Q: What is the starting design, and how does it sit on its target?

A: It is an antibody Fv against the structural protein MipA from Moraxellaceae, possibly just one domain of it. Every structure and outcome described here is a model's prediction, and none is an experimental measurement.

Q: The target sequence is: MVGTSYMRITPYGGFKAQVETDALGRSDGTSAKVAHLSRFKAMDDKITIYPELGLQWYNDKYNNYYFGVSEQESRRTGIKAYNADSSITPYVNVSASYAISPRWSAFISQHLEYLSDEQKDSPLVDNRVDSKTKIGFNYQF

The starting Fv is: VH: QVQLQESGPGLVKPSETLSLTCSVSGASVNNDIWIWIRQPAGKGLEWIGRFLPGFTPNYNPSLRSRVTMSVDTSKNQFSLKLTSVTAADTAVYYCARDLGNGFGPAGAAYWGQGTLVTVSS VL: DIQMTQSPATLSASVGDRVSITCRASQSVGSFLAWYQQKPGKAPKLLIYKASSLQSGVPSRFSGSGSGSEFTLTISSLQPDDFAIYYCQQNFNDHPTFGQGTKVEIK

A model of the two together, with the target as the first chain:
Amino acid sequence: MVGTSYMRITPYGGFKAQVETDALGRSDGTSAKVAHLSRFKAMDDKITIYPELGLQWYNDKYNNYYFGVSEQESRRTGIKAYNADSSITPYVNVSASYAISPRWSAFISQHLEYLSDEQKDSPLVDNRVDSKTKIGFNYQF
Amino acid sequence: QVQLQESGPGLVKPSETLSLTCSVSGASVNNDIWIWIRQPAGKGLEWIGRFLPGFTPNYNPSLRSRVTMSVDTSKNQFSLKLTSVTAADTAVYYCARDLGNGFGPAGAAYWGQGTLVTVSS
Amino acid sequence: DIQMTQSPATLSASVGDRVSITCRASQSVGSFLAWYQQKPGKAPKLLIYKASSLQSGVPSRFSGSGSGSEFTLTISSLQPDDFAIYYCQQNFNDHPTFGQGTKVEIK
């Protein structure tokens, strides 16, 4: 995925606009998002929480790559054929980081996305809510 | 706990570029809103600009064509460049850190002690 | 640009007096207003943010009020340490602007 983003601060928090497209030719899909970004500090700056609330647009090529079932795939697998159109989905991401030392931090991130009708109606989708968890460490050089 | 210290040349020739650096201790330069403010002798405060690394900076419109702010993460510093200076740019320059309420600026809570920059031949 | 106008320009008062400084914005800034104190040769110090929130370490004799386009900084009982210049600043838009300052001096 290749993309560009624009982020700015305002008195109401941060705002991000981002566009990405598949430069490797797998999906040829394009997605875009707009989001509100926040940051809250606790425990004398040892804990920082990063809420992000946004809207994600996906074009039809993106949605067909991940949620579509072609006629050939349907015949091969027995799964109902499905052709998805473009969609807009709301999401929330909350990340938290903990300062272990001046250079090391640990983080956890939870992403929840409420799938659109175009995505939910795919025979490949069992749940309307897409949930992802990330955990890791950062080192500041 | 958070400390800011301005550094740079105190004398700059007209038409040249004013370059200042703010050294930050007690906080990471990557995660806060950083501000430059100046004050000519005997006059009021003039806001120059602010930025949060990774975000589009905001600059005073009257200075926008001459101002660049940047960060050096490895040294935990942020910087101001003001091009094509004149005597009107003579002032005490302050670096500051916003109170920081989740990317919403509220006010400069931490200040450097200030550095005088004189523009003179 | 949003212009911030302070009144009075100079305020003469005695220790123990209740004093008030007014800041008026050329358009509404909601509650995005800060107050600063500056003593000669020193950097400004944040007193009040978001119109009425007291910054940590600032004495409770300082208070802020107002919203929209008119704001007031009040010192309930003036102390010798309070003789200084006071600035308001709006933080509503992409070009925060300061008022011209109010000098509080000994009567």

How are the residues numbered, and which ones meet?

A: Numbering is sequential along each chain. H: and L: mark the heavy and light chains, and target residues have no prefix. CDR-H2 lies along the strand from Tyr6 to Ile9, while CDR-H1 and CDR-H3 face a strand bearing Arg39 and Lys41. The light chain reaches Arg8, Pro11 and Tyr12.

Q: The first round changes H:phenylalanine 55 to proline in CDR-H2, where the ring rests against Met7, Arg8, Ile9 and Leu37. What happens?

A: The edit is predicted to destabilize the complex, so the starting design remains the running best. Proline only grazes Met7, H:Thr56 loses its backbone pairing with Met7, and H:Ile33 and H:Arg50 leave Ile9. New CDR-H3 contacts do not compensate. Proline is probably too small and constrained to cover this greasy patch.

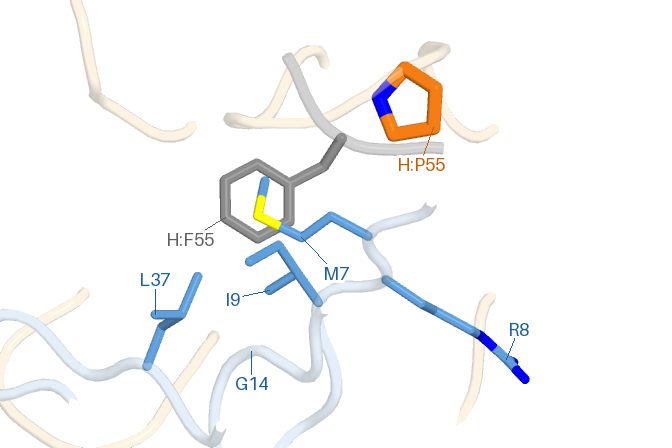
H:phenylalanine 55 to proline near Met7, Arg8, Ile9 and Leu37, with the old side chain gray, the new one orange and the target blue. These views use one predicted model apiece and draw its polar contacts as dashes; a bond that most other predictions lack is treated as absent in the text.

Q: What about H:asparagine 58 to serine, H:arginine 97 to proline and H:glycine 102 to alanine together? H:Asn58 brushes Ile9, H:Arg97 sits near the like-charged Lys41, and H:Gly102 pairs its backbone with Arg39.

A: They are predicted to destabilize the complex and are dropped. The variant has no reliable placement, so its contacts are unknown. Proline or alanine might distort CDR-H3, but no single edit can be blamed.

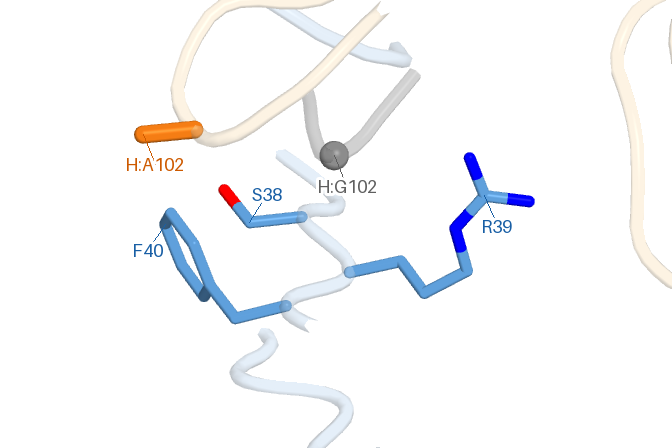
H:glycine 102 to alanine, laid onto the earlier pose beside Ser38, Arg39 and Phe40.

Q: In CDR-L3, L:aspartate 94 to glutamine replaces a residue that forms a salt bridge with Arg8. What follows?

A: Predicted stability hardly changes, and the aspartate stays. Glutamine lies against Arg8 and hydrogen-bonds to the Ile9 backbone, which may offset the lost charge pair.

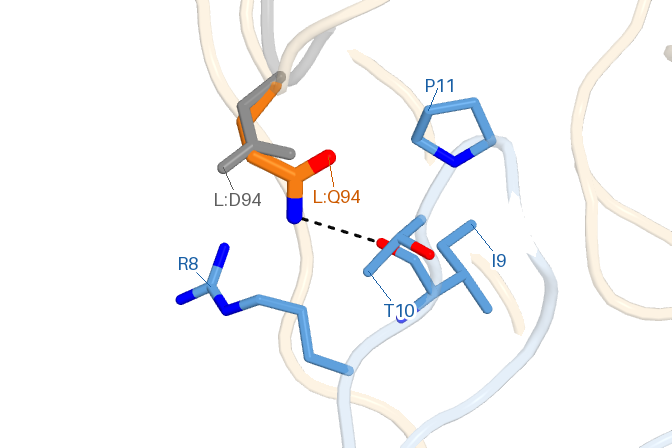
L:aspartate 94 to glutamine, with Arg8, Ile9, Thr10 and Pro11.

Q: Next come H:arginine 50 to tyrosine, H:phenylalanine 55 to threonine and H:glycine 104 to threonine. H:Arg50 touches Ile9, H:Phe55 covers the Met7 patch, and H:Gly104 skims Thr10, Pro11 and Gly13.

A: The complex is predicted to be about as stable, and the edits are not kept. H:Tyr50 finds no lasting partner and both threonines make only glancing contact. The pose shifts, bringing H:Leu52 onto Arg39 and H:Asn30 and H:Thr73 to the target's Pro102. These contacts may make up for the lost hold on Met7 and Ile9.

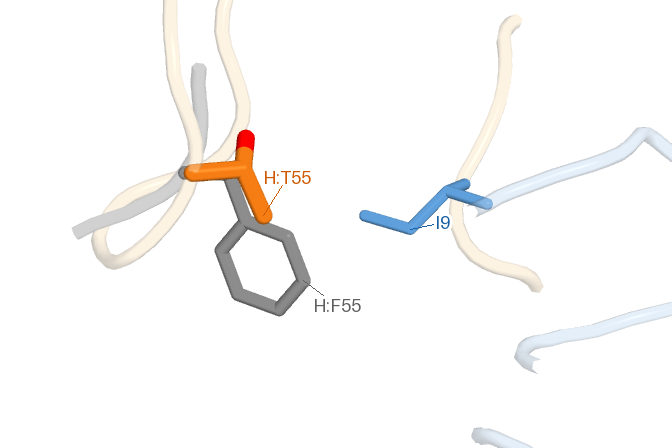
H:phenylalanine 55 to threonine near Ile9, with the old binder laid onto the new pose.

Q: How does H:phenylalanine 103 to tyrosine fare? This CDR-H3 ring contacts Gly13, Gly14, Leu37, Ser38, Arg39 and Tyr50.

A: It is predicted to stabilize the complex and becomes the running best. Tyrosine keeps the same neighbors, and H:Asn101 now leans on Lys41. Glycines leave room for a flat ring, and a hydroxyl may suit the partly polar surroundings, though the contacts do not clearly explain the gain.

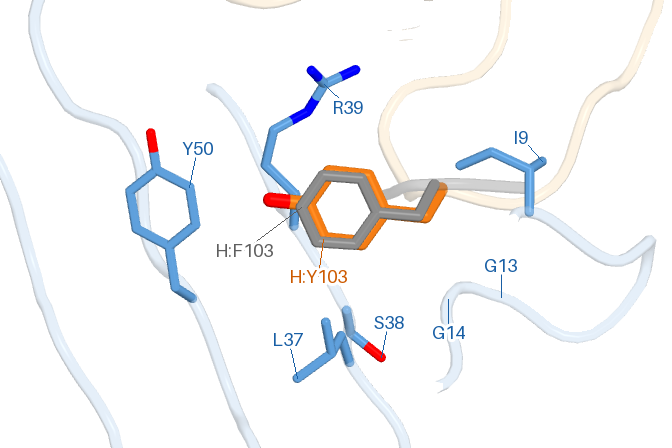
H:phenylalanine 103 to tyrosine among Gly13, Gly14, Leu37, Ser38, Arg39 and Tyr50.

Q: Now H:asparagine 31 to aspartate is paired with L:glycine 30 to glutamate. H:Asn31 makes backbone hydrogen bonds with Arg39 and Lys41, while L:Gly30 has no stable contact.

A: Together they are predicted to stabilize the complex, and both join the running best. H:Asp31 keeps the Arg39 backbone bond, adding a salt bridge to Arg39 and a hydrogen bond to Tyr50. L:Glu30 hydrogen-bonds to Tyr12. An acid plausibly suits the basic strand, but the credit cannot be divided.

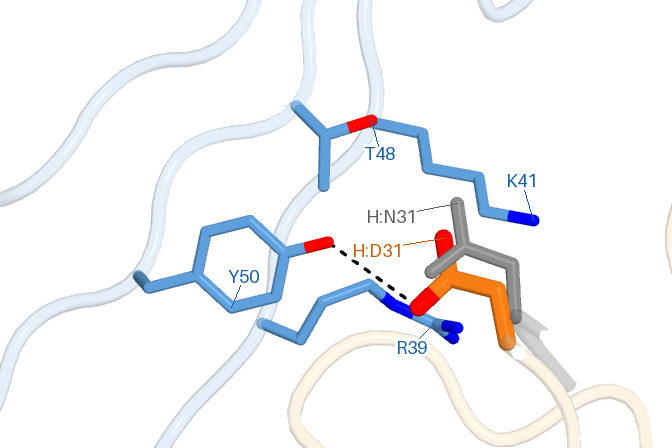
H:asparagine 31 to aspartate, with Arg39, Lys41, Thr48 and Tyr50.

Q: What comes of H:phenylalanine 55 to serine with L:aspartate 94 to serine, at the Met7 patch and the Arg8 salt bridge?

A: This pair is predicted to destabilize the complex and is set aside. H:Ser55 retains only Met7, and L:Ser94 scarcely reaches Arg8. The short side chains probably give up both hydrophobic cover and charge pairing.

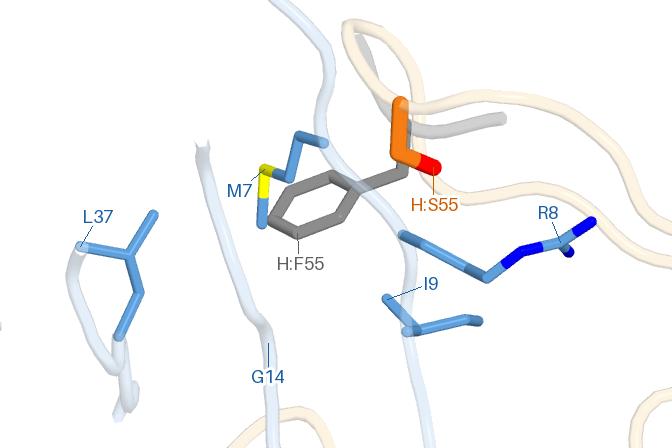
H:phenylalanine 55 to serine beside Met7, Arg8, Ile9 and Leu37.

Q: And H:aspartate 32 to tyrosine, where the CDR-H1 acid forms salt bridges with Arg39 and Lys41?

A: The prediction is essentially unchanged, so the running best stands. Tyrosine hydrogen-bonds to Lys41 and Asp45, and H:Arg97 no longer crowds Lys41, but H:Asp31 loses its Arg39 salt bridge and Tyr50 bond. Gains and losses seem to cancel.

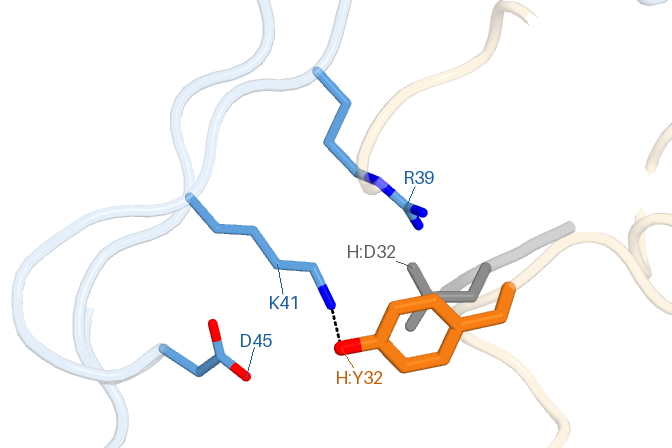
H:aspartate 32 to tyrosine, with Arg39, Lys41 and Asp45.

Q: Take H:aspartate 31 to serine, H:proline 105 to serine and L:aspartate 94 to tyrosine. The old residues engage Arg39 and Tyr50, Ile9, and Arg8, respectively.

A: The set is predicted to destabilize the complex severely and is discarded. H:Ser31 keeps only the Arg39 backbone bond, H:Ser105 just brushes Thr10, and L:Tyr94 rests on Arg8 and Thr10. Losing salt bridges and Ile9 packing together probably outweighs a new bridge from H:Arg97 to Asp45.

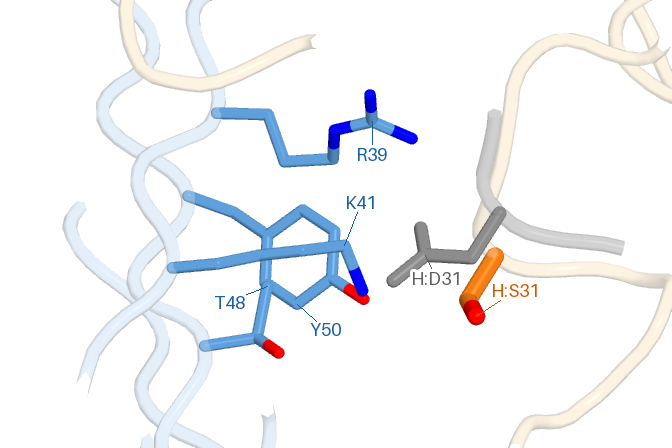
H:aspartate 31 to serine, with Arg39, Lys41, Thr48 and Tyr50.

Q: What does L:phenylalanine 92 to tyrosine do? This CDR-L3 ring lightly touches Pro11 and Tyr12.

A: It leaves predicted stability much as it is and is not adopted. Tyrosine only skims Pro11, so its hydroxyl apparently has little to engage.

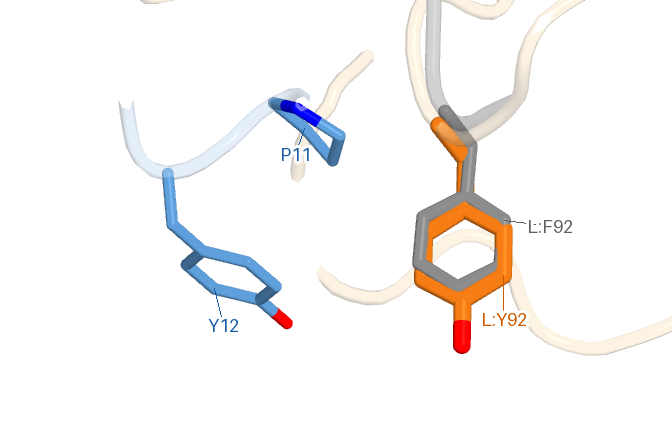
L:phenylalanine 92 to tyrosine near Pro11 and Tyr12.

Q: H:arginine 97 to valine removes the positive charge near Lys41. What is the result?

A: No real change is predicted, and arginine stays. Valine makes no consistent target contact, and H:Asn101 loses its bond to the Lys41 backbone. Either the repulsion is mild or that loss offsets its relief.

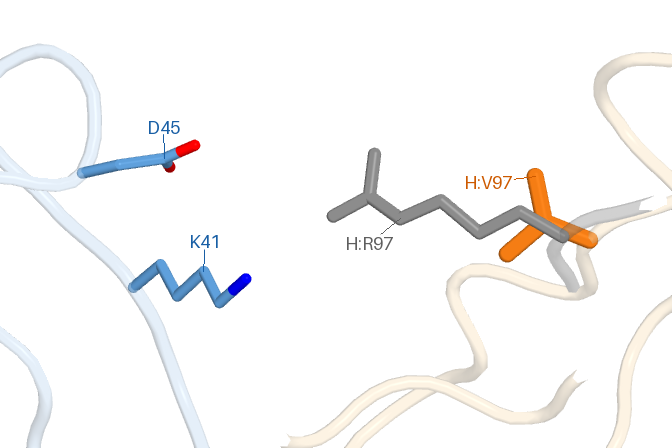
H:arginine 97 to valine, with Lys41 and Asp45.

Q: How about H:glycine 104 to serine, where CDR-H3 skims Thr10, Pro11 and Gly13?

A: Predicted stability holds level, so glycine remains. Serine touches Pro11 and hydrogen-bonds to the backbones of Pro11 and Gly13. However, H:Asp31 loses its side-chain bonds to Arg39 and Tyr50, which may cancel the benefit.

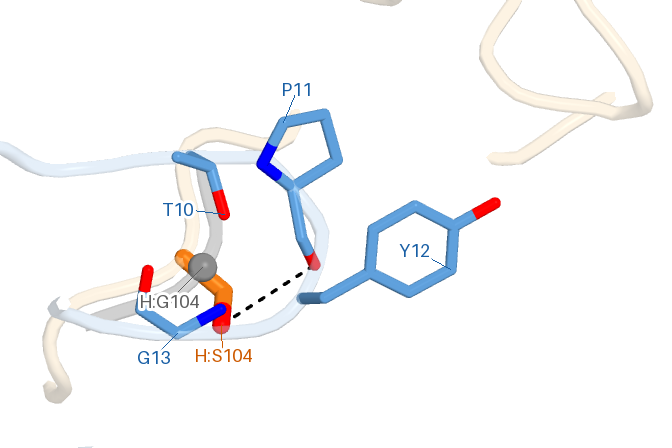
H:glycine 104 to serine beside Thr10, Pro11, Tyr12 and Gly13.

Q: Another round combines H:threonine 56 to isoleucine, H:tyrosine 103 to methionine and H:glycine 104 to threonine. H:Thr56 touches Tyr6 and bonds to the Met7 backbone, H:Tyr103 lies against Gly13 and Leu37 through Arg39, and H:Gly104 skims the Pro11 loop.

A: The combination is predicted to destabilize the complex and goes no further. H:Ile56 keeps the backbone pairing but lacks threonine's hydroxyl bond. H:Met103 keeps the ring's neighbors, H:Thr104 meets Pro11, and H:Asp31 loses its side-chain bonds. The missing polar bonds or the missing ring could be responsible.

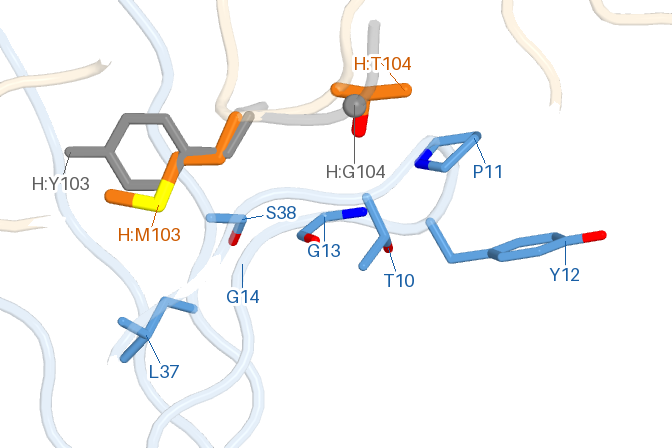
H:tyrosine 103 to methionine and H:glycine 104 to threonine, with Thr10 through Gly14, Leu37 and Ser38.

Q: What of H:asparagine 58 to histidine, at a CDR-H2 position that brushes Ile9?

A: The complex is predicted to be about equally stable, so the edit is left behind. Histidine sits more fully against Ile9, but other residues already cover that side chain, so more contact may add little.

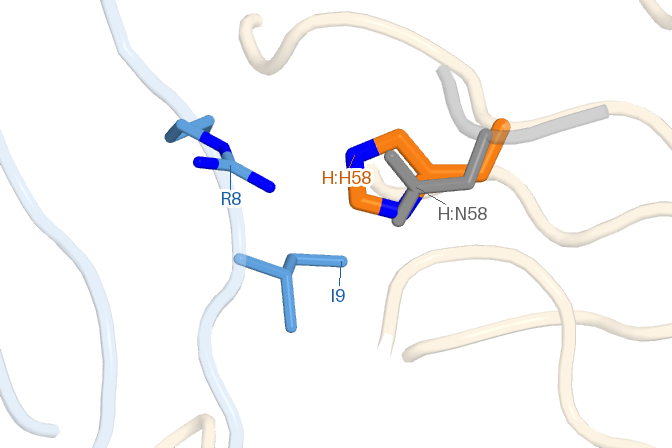
H:asparagine 58 to histidine near Arg8 and Ile9.

Q: Consider H:aspartate 32 to tyrosine, H:asparagine 101 to proline and L:asparagine 93 to serine. H:Asp32 pairs with Arg39 and Lys41, H:Asn101 touches Phe40 and bonds to the Lys41 backbone, and L:Asn93 has no regular partner.

A: These edits are predicted to stabilize the complex, and all enter the running best. H:Tyr32 hydrogen-bonds to Asp45, H:Pro101 makes a backbone bond with Arg39 and rests against Lys41, and L:Ser93 stays clear of the target. H:Asp31 trades its Arg39 salt bridge for contact with Lys41. Proline may stiffen CDR-H3 usefully. Since H:Tyr32 alone is neutral, the gain seems to need at least one of the other edits.

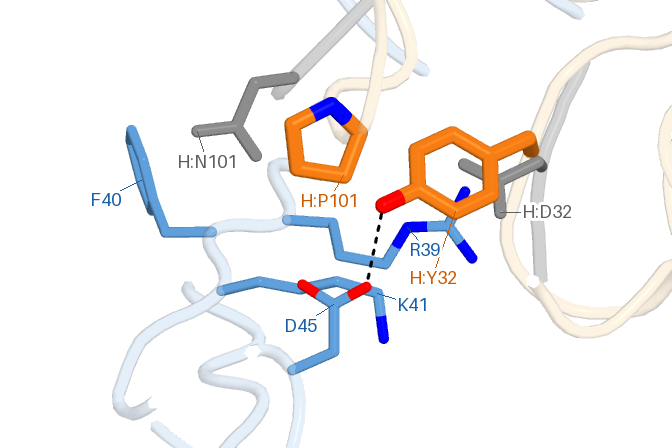
H:asparagine 101 to proline and H:aspartate 32 to tyrosine, with Arg39, Phe40, Lys41 and Asp45.

Q: What happens with H:phenylalanine 55 to leucine and H:tyrosine 103 to asparagine? One ring covers Met7 through Ile9 and Leu37, the other Gly13, Gly14 and Leu37 through Arg39.

A: They are predicted to destabilize the complex sharply, and both rings stay. H:Leu55 reaches only Met7, and H:Thr56 loses its backbone pairing. H:Asn103 hydrogen-bonds to Gly13 and Ser38, but such bonds probably cannot replace broad aromatic packing. Each edit's share is unknown.

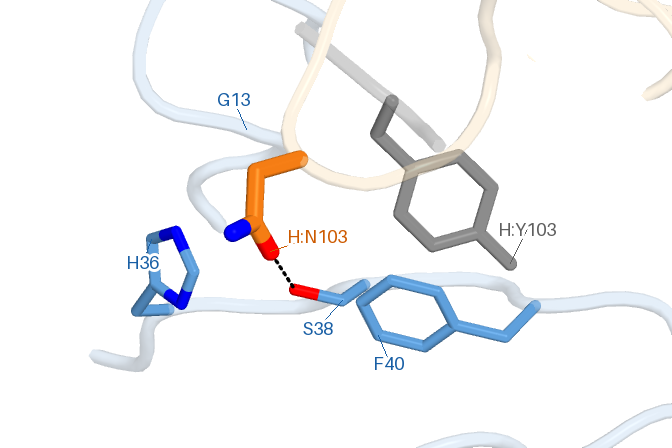
H:tyrosine 103 to asparagine near Gly13, His36, Ser38 and Phe40, with the old binder laid onto the new pose.

Q: And L:phenylalanine 92 to tyrosine, now that this ring sits against Pro11?

A: Again predicted stability barely moves, and phenylalanine is retained. Tyrosine makes the same contact, suggesting that either ring serves.

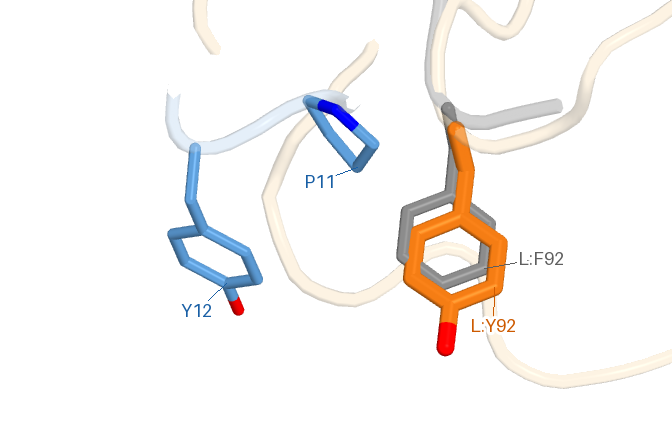
L:phenylalanine 92 to tyrosine beside Pro11 and Tyr12.

Q: Which design is best overall?

A: It is the one from round 15, carrying H:Asp31, H:Tyr32, H:Pro101, H:Tyr103, L:Glu30 and L:Ser93. Its complex is predicted to be far more stable than the starting one, with a confidently modelled interface.

Its sequence is: VH: QVQLQESGPGLVKPSETLSLTCSVSGASVNDYIWIWIRQPAGKGLEWIGRFLPGFTPNYNPSLRSRVTMSVDTSKNQFSLKLTSVTAADTAVYYCARDLGPGYGPAGAAYWGQGTLVTVSS VL: DIQMTQSPATLSASVGDRVSITCRASQSVESFLAWYQQKPGKAPKLLIYKASSLQSGVPSRFSGSGSGSEFTLTISSLQPDDFAIYYCQQNFSDHPTFGQGTKVEIK

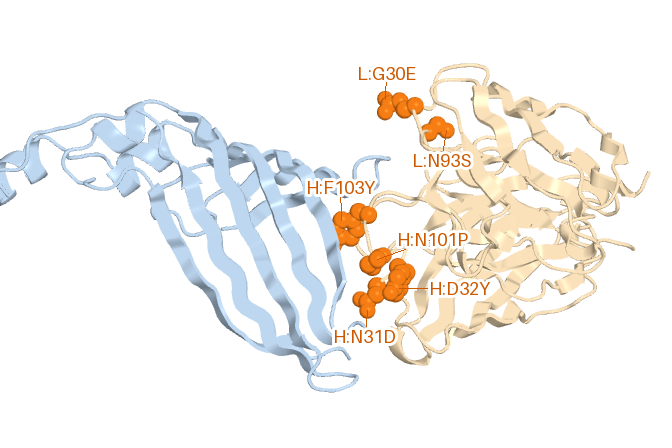
The whole final complex, with the target pale blue, the binder pale orange and the side chains that differ from the start as orange spheres.

Q: What does this target want from a binder?

A: The predictions favor aromatic rings on either side of Leu37: H:Phe55 over Met7 through Ile9, and H:Tyr103 against Gly13, Gly14 and the Arg39 strand. H:Thr56 supplies backbone pairing and a hydroxyl for Met7, while H:Ile33, H:Arg50, H:Leu52 and H:Pro105 surround Ile9.

Around Arg39 and Lys41 they favor an acid, H:Asp31, which ends up paired with Lys41, alongside H:Pro101 and with H:Tyr32 reaching Asp45. On the light chain, L:Glu30 bonds to Tyr12 and rings cover Pro11, while Arg8 accepts aspartate or glutamine at L:94. Several of these preferences rest on combined edits.

The predictions argue against shrinking the heavy-chain rings, since every such variant fares worse except one that shifts pose, and against stripping acids and hydrophobic cover together. Extra contacts at H:58 or H:104 bring no predicted gain on their own.